Side-chain variants of an antibody Fv against an intracellular sulfur oxidation protein

A protein surface that mixes exposed aliphatic side chains with charged and polar groups poses two problems at once, because a binder must cover the nonpolar patches without stranding the polar groups that it shields from water. The site on the intracellular sulfur oxidation protein was of this kind. All structures and effects on binding described here were inferred by computation, and none was measured.

Target sequence: MSTLLLITSAPTSIHAWHALGLAQALKSKNEDFRVFFYQDGVQVANDFQWVPDDQRNLTHEWQKLSIRLPVCVSAALARGITDAENASRHQLSHHNLANNFELVGLGELADAVQSASRLLQF

Starting Fv: VH: QVQLVQSGAEVKKPGASVKVSCKASGYIFKYDSMHWVRQAPGQGLEWMGRISIGDGKAKYAPRLQDRVTMTRDTSTSTVYMELSSLRSEDTAVYYCARYDDEDFLGLDVWGQGTTVTVSS VL: DVVMTQSPLSLPVTLGQPASISCKSSQSVLFLNIATLLNWFQQRPGQSPRRLIYKASNRSSGVPDRFSGSGSGTDFTLKISRVEAEDVGVYYCMQDLLSPFTFGQGTRLEIK

Predicted structure:
Amino acid sequence: MSTLLLITSAPTSIHAWHALGLAQALKSKNEDFRVFFYQDGVQVANDFQWVPDDQRNLTHEWQKLSIRLPVCVSAALARGITDAENASRHQLSHHNLANNFELVGLGELADAVQSASRLLQF
Amino acid sequence: QVQLVQSGAEVKKPGASVKVSCKASGYIFKYDSMHWVRQAPGQGLEWMGRISIGDGKAKYAPRLQDRVTMTRDTSTSTVYMELSSLRSEDTAVYYCARYDDEDFLGLDVWGQGTTVTVSS
Amino acid sequence: DVVMTQSPLSLPVTLGQPASISCKSSQSVLFLNIATLLNWFQQRPGQSPRRLIYKASNRSSGVPDRFSGSGSGTDFTLKISRVEAEDVGVYYCMQDLLSPFTFGQGTRLEIK
């Protein structure tokens, strides 16, 4: 049984943190699950996001899980998040995709939804 | 502007294989996928499958999955579709088409088509 | 597989008159309440298919504004407000939500 966690909420939302909590629990139990960041959820992949030293950084928490972190490329571009290859293609001077996050097309999300036994949206 | 140029027409006997190439002019976005659609003479369009440019993973129509293989060569911006164990029913025009996957933008660029004729 | 059913299959039209093509899907092609994954293609004689409409109602670049797509759920329509001679060909709807992608049977538009 496979679970897809679709994260559409921005890092400032409690729902984004609930998704992390569930992913941590599923991984600790060695369950079959995948994550996908879409809409405002892609903001977690912005390496330039600053968080005070005395607060948890959601980007860093996802990076610690050592799982695949697919991010919708169109949602990311629309929100100013690029990798080096994409920045070069659009003639941007900088890129800001956080390590271990991966820009992917929406076809991958559609496939994931079709094949998942359970979809949870945050 | 992306253009897709396919390999030339093929004439094959039943039981043979055919490999059709599709070369993109310029750079193919790694986030896109290349799809293959065929059309038998006088018939409609049939989706055969796709290959993701970024990771090379393919997904095939269930009717064809035992006979079709799709590969890509990122260094030459070329994708390939190979159909084995050919039958007369496989006589068709084979199209490649780019799926612009940024926001479900669909099959926006099509190749010119490759005619494959299977006859004894 | 999602079955796409077009009507009519043959559509003779007088130049300058409107035309309407129906496409019905066997199940919803709405993705996560975000986008309706329904496309319309035109295939002129001897040519490759050309996308006219994506996501049910968005006109592709370079497609004349006399073409419009509408519909939701399982019922979709392509309209041509005034048919021109260059519109002769076969029109296909296609869903791109579920693998395998599936096309309607095609509607042949001809000038009377």

Residues were numbered sequentially along each chain, without an antibody numbering scheme. In the starting model, the first heavy-chain loop lay against target Val73, Glu85, Arg89 and the strand residues Leu103 and Val104, while the third followed target Gly105 to Ala110. Heavy-chain Arg50 and Lys59 paired with target Asp111, and the light chain met target Tyr38 and the helix bearing Leu109 to Gln114. Each mutant was compared with the best design up to that point, called the parent sequence.

The first mutant changed heavy-chain Asp103 to Gln in the third loop, where the aspartate only grazed target Tyr38, Ser74 and Leu106. The edit was predicted to be harmful and was dropped. Glutamine found no lasting partner, and heavy-chain Asp101 lost its hydrogen bond to the backbone of target Gly107, although heavy-chain Glu102 gained contact with target Val73. The aspartate may have helped position its neighbors despite touching little itself.

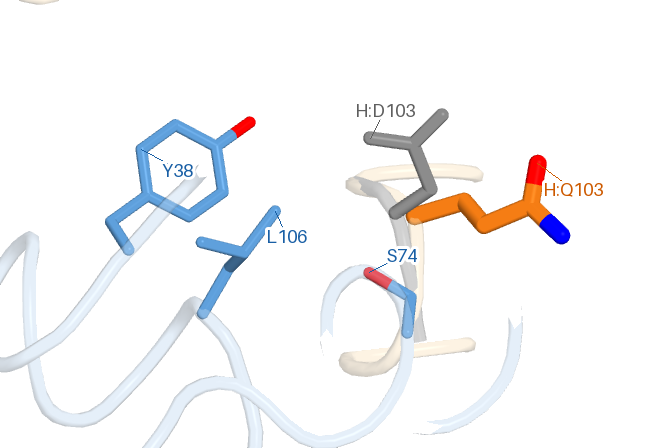
Heavy-chain Asp103 to Gln, with the old side chain in gray, the new one in orange, and target Tyr38, Ser74 and Leu106 in blue. Each close-up shows one of several predicted models, with close polar atoms joined by dashes; a bond that most other predictions lack is treated as absent in the text.

In the same loop, heavy-chain Phe104 to Arg replaced a ring that rested on target Leu106 and Ala110. Predicted affinity was about the same, and the parent sequence was retained. Arginine made no persistent contact, and light-chain Phe31 lost touch with target Val113. Heavy-chain Glu102 gained packing against target Val73 and a hydrogen bond to target Asn86, while heavy-chain Arg98 approached the like-charged target Arg89. These gains and losses may have canceled.

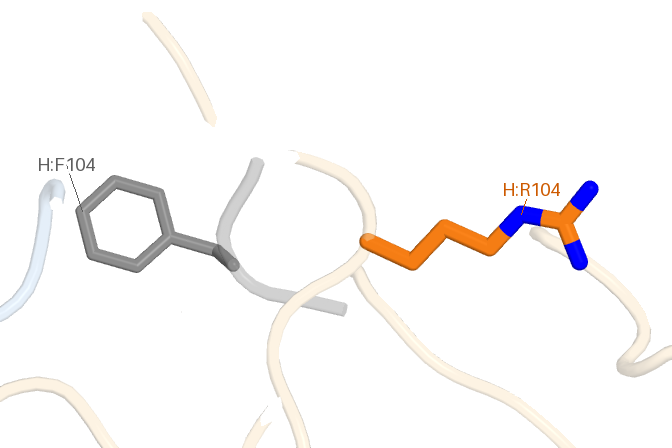
Heavy-chain Phe104 to Arg, with the old binder overlaid on the new pose and no target residue near enough to be drawn.

The next mutant combined heavy-chain Asp101 to Tyr, light-chain Phe31 to Val and light-chain Ser99 to His. The aspartate had lain against target Gly105 and Leu106 and hydrogen-bonded to the backbone of Leu106 and Gly107. The phenylalanine had covered target Leu109, Ala110 and Val113, and the serine had made a backbone hydrogen bond to target Gln114. The calculation strongly disfavored the combination, which was discarded. No reliable binding geometry emerged, so no single edit could be blamed. Losing a small acceptor near the start of a helix and shrinking a nonpolar contact were both plausible causes.

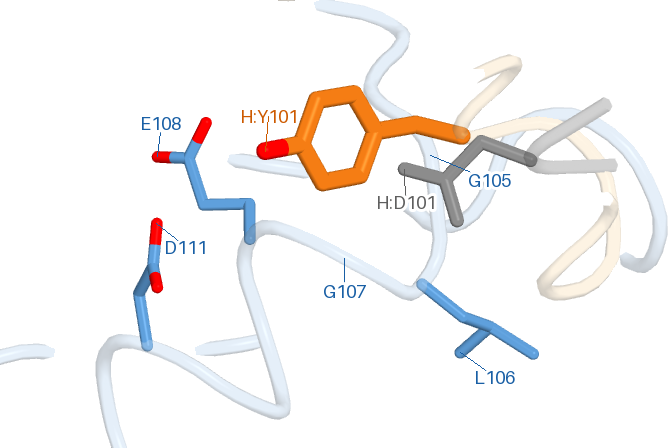
Heavy-chain Asp101 to Tyr, beside target Gly105, Leu106, Gly107, Glu108 and Asp111.

Light-chain Ser99 to Gln altered only the third-loop residue that made that backbone bond to target Gln114. It was predicted to be harmless but offered no gain, and serine stayed. Glutamine kept the same bond, as might be expected of an interaction that did not use the side chain.

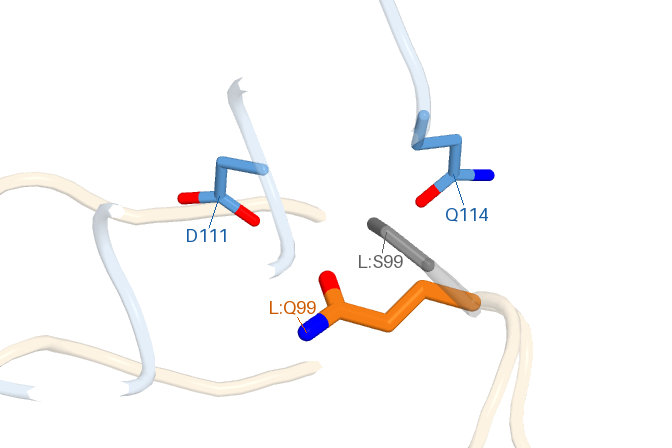
Light-chain Ser99 to Gln, near target Asp111 and Gln114.

Heavy-chain Phe104 to Ser exchanged the ring on target Leu106 and Ala110 for a small polar group. The edit was predicted to be tolerated, with no advantage, and was not carried forward. Serine had no stable contact, but heavy-chain Leu105 now reached target Leu106. As with arginine, heavy-chain Glu102 bonded to target Asn86, heavy-chain Arg98 neared target Arg89, and light-chain Phe31 left target Val113. Neighboring residues apparently could compensate for the missing ring.

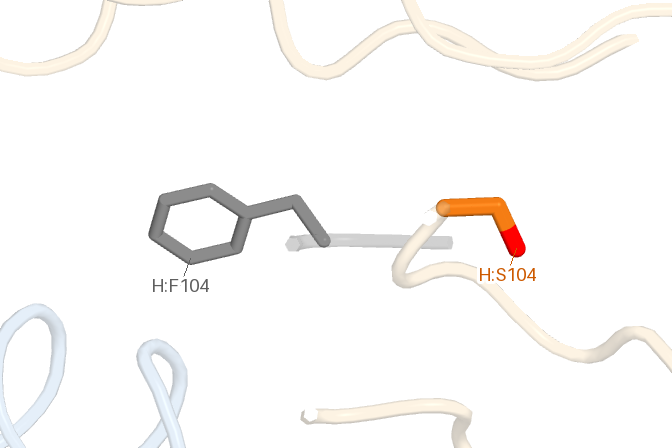
Heavy-chain Phe104 to Ser, with the old binder superposed on the new pose and no target residue within drawing distance.

In the first light-chain loop, Ile34 to Phe enlarged a residue that leaned on target Tyr38. Affinity was expected to be essentially unchanged, so isoleucine remained. The ring touched both Tyr38 and Gln39 of the target, which suggested room for a larger group but little reward for filling it.

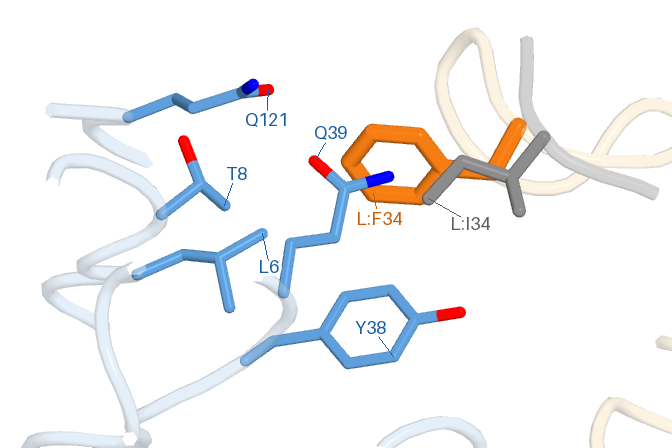
Light-chain Ile34 to Phe, among target Leu6, Thr8, Tyr38, Gln39 and Gln121.

Another mutant combined heavy-chain Tyr31 to Pro, heavy-chain Lys59 to Leu and light-chain Ser99 to Thr. The tyrosine had covered target Val73, Leu103 and Val104 and hydrogen-bonded to target Asp83. The lysine had formed a salt bridge with target Asp111, and the serine its backbone bond to target Gln114. Together the edits were expected to enhance affinity, and all three entered the parent sequence. Proline touched only target Val73 and leucine had no steady partner, whereas threonine kept the backbone bond and added another hydrogen bond to target Gln114. Elsewhere in the heavy chain, Lys30 gained a backbone hydrogen bond to target Glu85, Asp100 a salt bridge with target Arg89, and Glu102 contact with target Val73. These additions may have outweighed the losses, but the benefit could not be assigned to one edit.

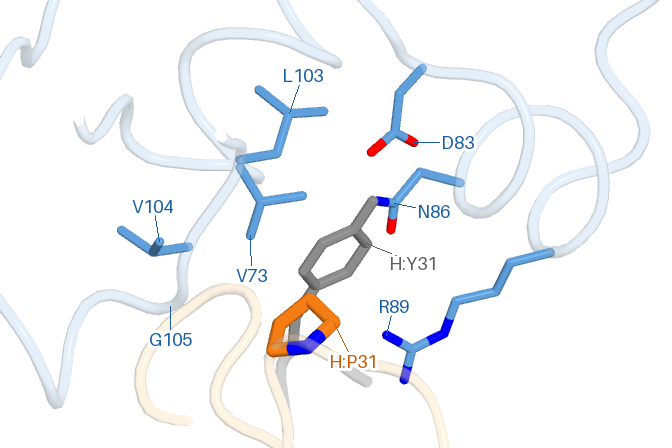
Heavy-chain Tyr31 to Pro, with target Val73, Asp83, Asn86, Arg89, Leu103, Val104 and Gly105.

Heavy-chain Phe29 to Ser replaced a first-loop ring that now lay across target Glu85 and Arg89. Predicted affinity was lower, and phenylalanine was kept. Serine touched target Arg89 and hydrogen-bonded to it, but heavy-chain Asp100 lost its salt bridge to that residue, and the packing of heavy-chain Tyr27 shifted from target Glu85 to Arg89. A new hydrogen bond was apparently a poor exchange for a broad surface against these long side chains.

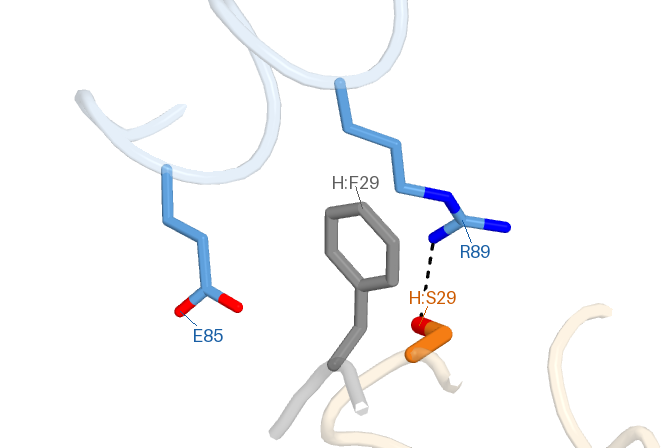
Heavy-chain Phe29 to Ser, next to target Glu85 and Arg89.

Heavy-chain Phe29 to Leu put an aliphatic group in place of the same ring on target Glu85 and Arg89. This edit was predicted to be damaging and was also set aside. Leucine reached both residues, but heavy-chain Lys30 lost its backbone hydrogen bond to target Glu85. Taken with the serine result, this suggested that nonpolar character alone was insufficient and that the size or flat face of the ring mattered.

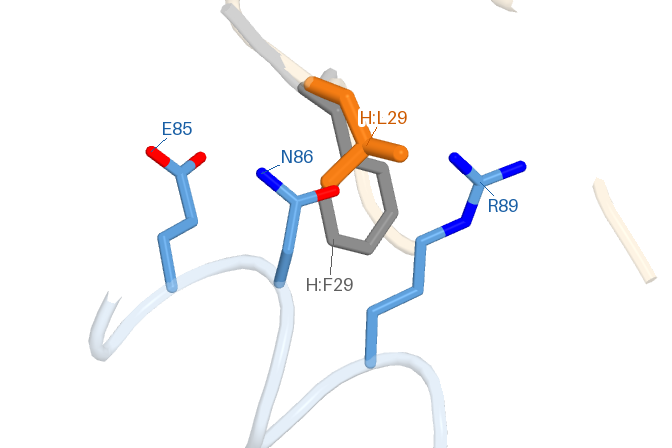
Heavy-chain Phe29 to Leu, with target Glu85, Asn86 and Arg89.

Heavy-chain Phe104 to Leu made the same chemical exchange at the ring contacting target Leu106 and Ala110. The calculation favored this mutant, and it became the parent sequence. Leucine stayed against target Leu106. In the same loop, Asp101 and Glu102 gained backbone-to-backbone hydrogen bonds with target Gly107 and Leu106, respectively, and Asp103 bonded to target Ser74. Heavy-chain Tyr27 and Phe29 lost their contacts with target Glu85. A smaller nonpolar residue may have let the third loop settle closer while preserving an anchor that neither arginine nor serine supplied.

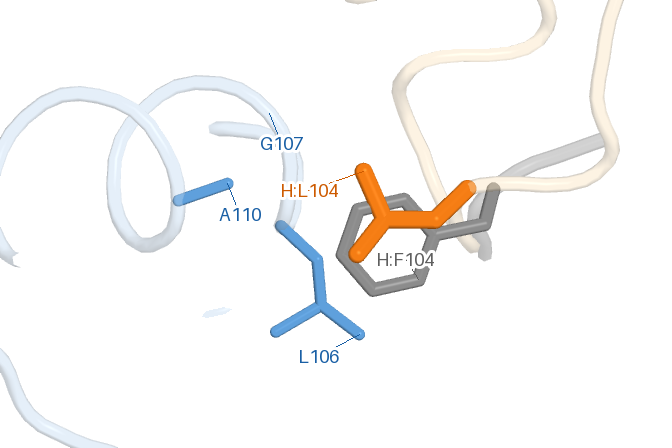
Heavy-chain Phe104 to Leu, beside target Leu106, Gly107 and Ala110.

Heavy-chain Pro31 to Tyr returned the starting residue to a position where proline only brushed target Val73, Arg89 and Gly105. The edit was predicted to be advantageous and was carried forward. Tyrosine packed against target Val73, Arg89, Leu103 and Val104 and hydrogen-bonded to target Asn86 and the backbone of Leu103. Its ring and hydroxyl probably suited this partly nonpolar, partly polar patch. The earlier triple mutant may therefore have been favored in spite of its proline.

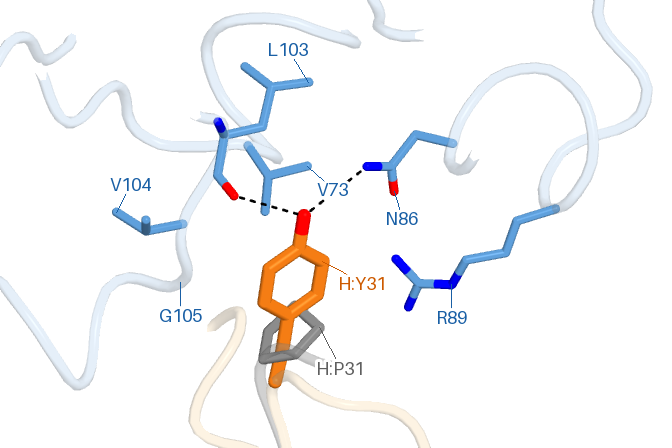
Heavy-chain Pro31 to Tyr, among target Val73, Asn86, Arg89, Leu103, Val104 and Gly105.

Light-chain Leu98 to Gln introduced an amide where leucine rested against target Gln114. The predicted effect was neutral, and the parent sequence stood. Glutamine packed against the same residue without adding a hydrogen bond, and heavy-chain Leu104 lost a contact that it had by then made with target Ala110. Either side chain seemed able to provide the modest packing needed.

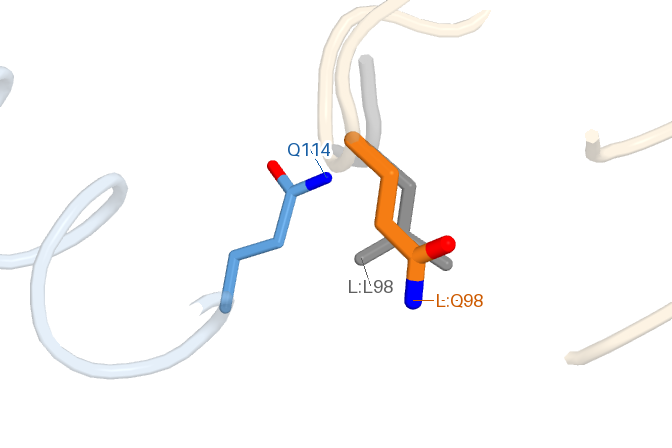
Light-chain Leu98 to Gln, alongside target Gln114.

Heavy-chain Lys30 to Arg changed a residue that lay against target Glu85 and formed a salt bridge with it. The calculation showed no clear preference, so lysine was retained. Arginine reproduced both interactions, consistent with the two cations being interchangeable here.

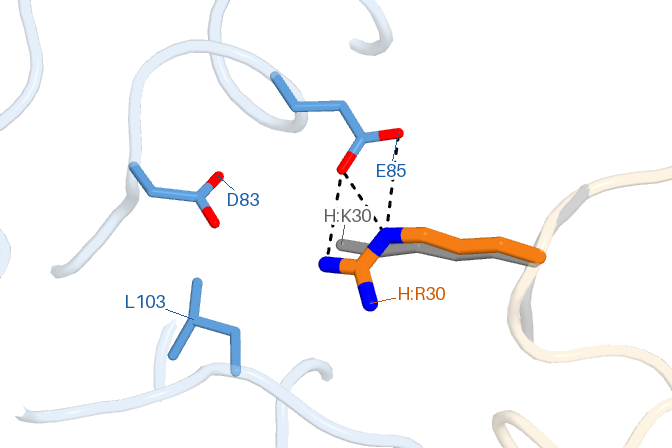
Heavy-chain Lys30 to Arg, near target Asp83, Glu85 and Leu103.

Heavy-chain Tyr31 to Leu replaced the residue that contacted target Val73, Asn86, Arg89, Leu103 and Val104. It was expected to reduce affinity and was not adopted. Leucine reached only target Val104 and made neither hydrogen bond. Like proline, it presumably lacked the reach and polar tip needed to span the patch.

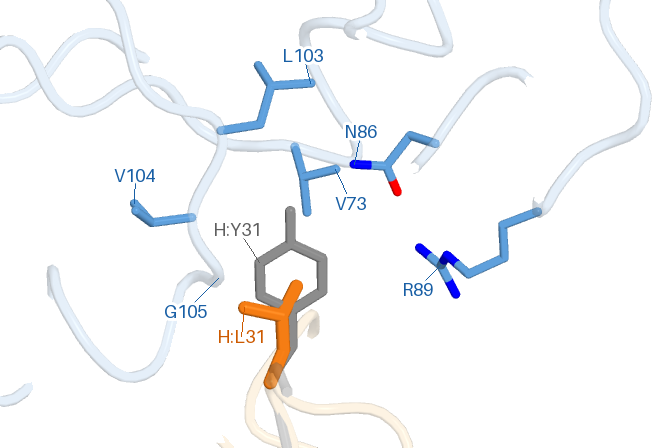
Heavy-chain Tyr31 to Leu, with target Val73, Asn86, Arg89, Leu103, Val104 and Gly105.

Light-chain Ala56 to Val enlarged a second-loop residue that had no sustained contact with the target. Predicted affinity hardly moved, and alanine stayed. Valine likewise found no partner, probably because the position lay outside the interface.

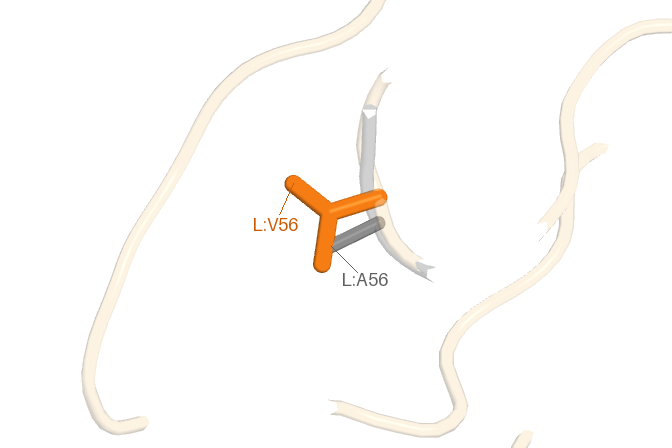
Light-chain Ala56 to Val, with no target residue close enough to be shown.

The best design overall was the one obtained on restoring heavy-chain Tyr31. It differed from the start by heavy-chain Lys59 to Leu, heavy-chain Phe104 to Leu and light-chain Ser99 to Thr. Its predicted affinity was far higher than that of the starting Fv, and its interface was modeled with confidence.

Final Fv: VH: QVQLVQSGAEVKKPGASVKVSCKASGYIFKYDSMHWVRQAPGQGLEWMGRISIGDGKALYAPRLQDRVTMTRDTSTSTVYMELSSLRSEDTAVYYCARYDDEDLLGLDVWGQGTTVTVSS VL: DVVMTQSPLSLPVTLGQPASISCKSSQSVLFLNIATLLNWFQQRPGQSPRRLIYKASNRSSGVPDRFSGSGSGTDFTLKISRVEAEDVGVYYCMQDLLTPFTFGQGTRLEIK

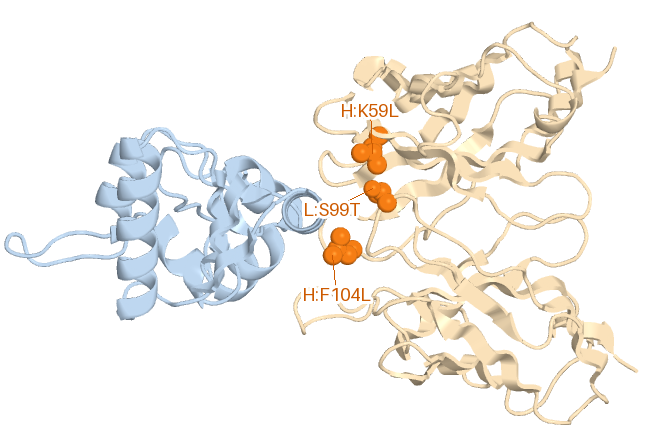
The whole final complex, with the target in pale blue, the binder in pale orange and the side chains that differ from the start as orange spheres.

For this target, the predictions favored aromatic residues in the first heavy-chain loop: Phe29 against target Arg89, and Tyr31 spanning target Val73, Leu103 and Val104 while bonding to Asn86. Either lysine or arginine between them served to pair with target Glu85. In the third heavy-chain loop, they favored Asp101 and Glu102 bonded to the backbone of target Gly107 and Leu106, Asp103 at target Ser74, and a medium-sized aliphatic residue at position 104. Heavy-chain Arg50 kept the salt bridge to target Asp111 without help from position 59. The preferred light chain placed nonpolar Phe31 and Leu32 on the helix around target Leu109, isoleucine or phenylalanine at position 34 on target Tyr38, and Thr99 at target Gln114. The predictions argued against replacing the rings at heavy-chain positions 29 and 31 with smaller groups, exchanging heavy-chain Asp103 for glutamine, and combining bulkier residues at heavy-chain 101 and light-chain 99 with a smaller one at light-chain 31.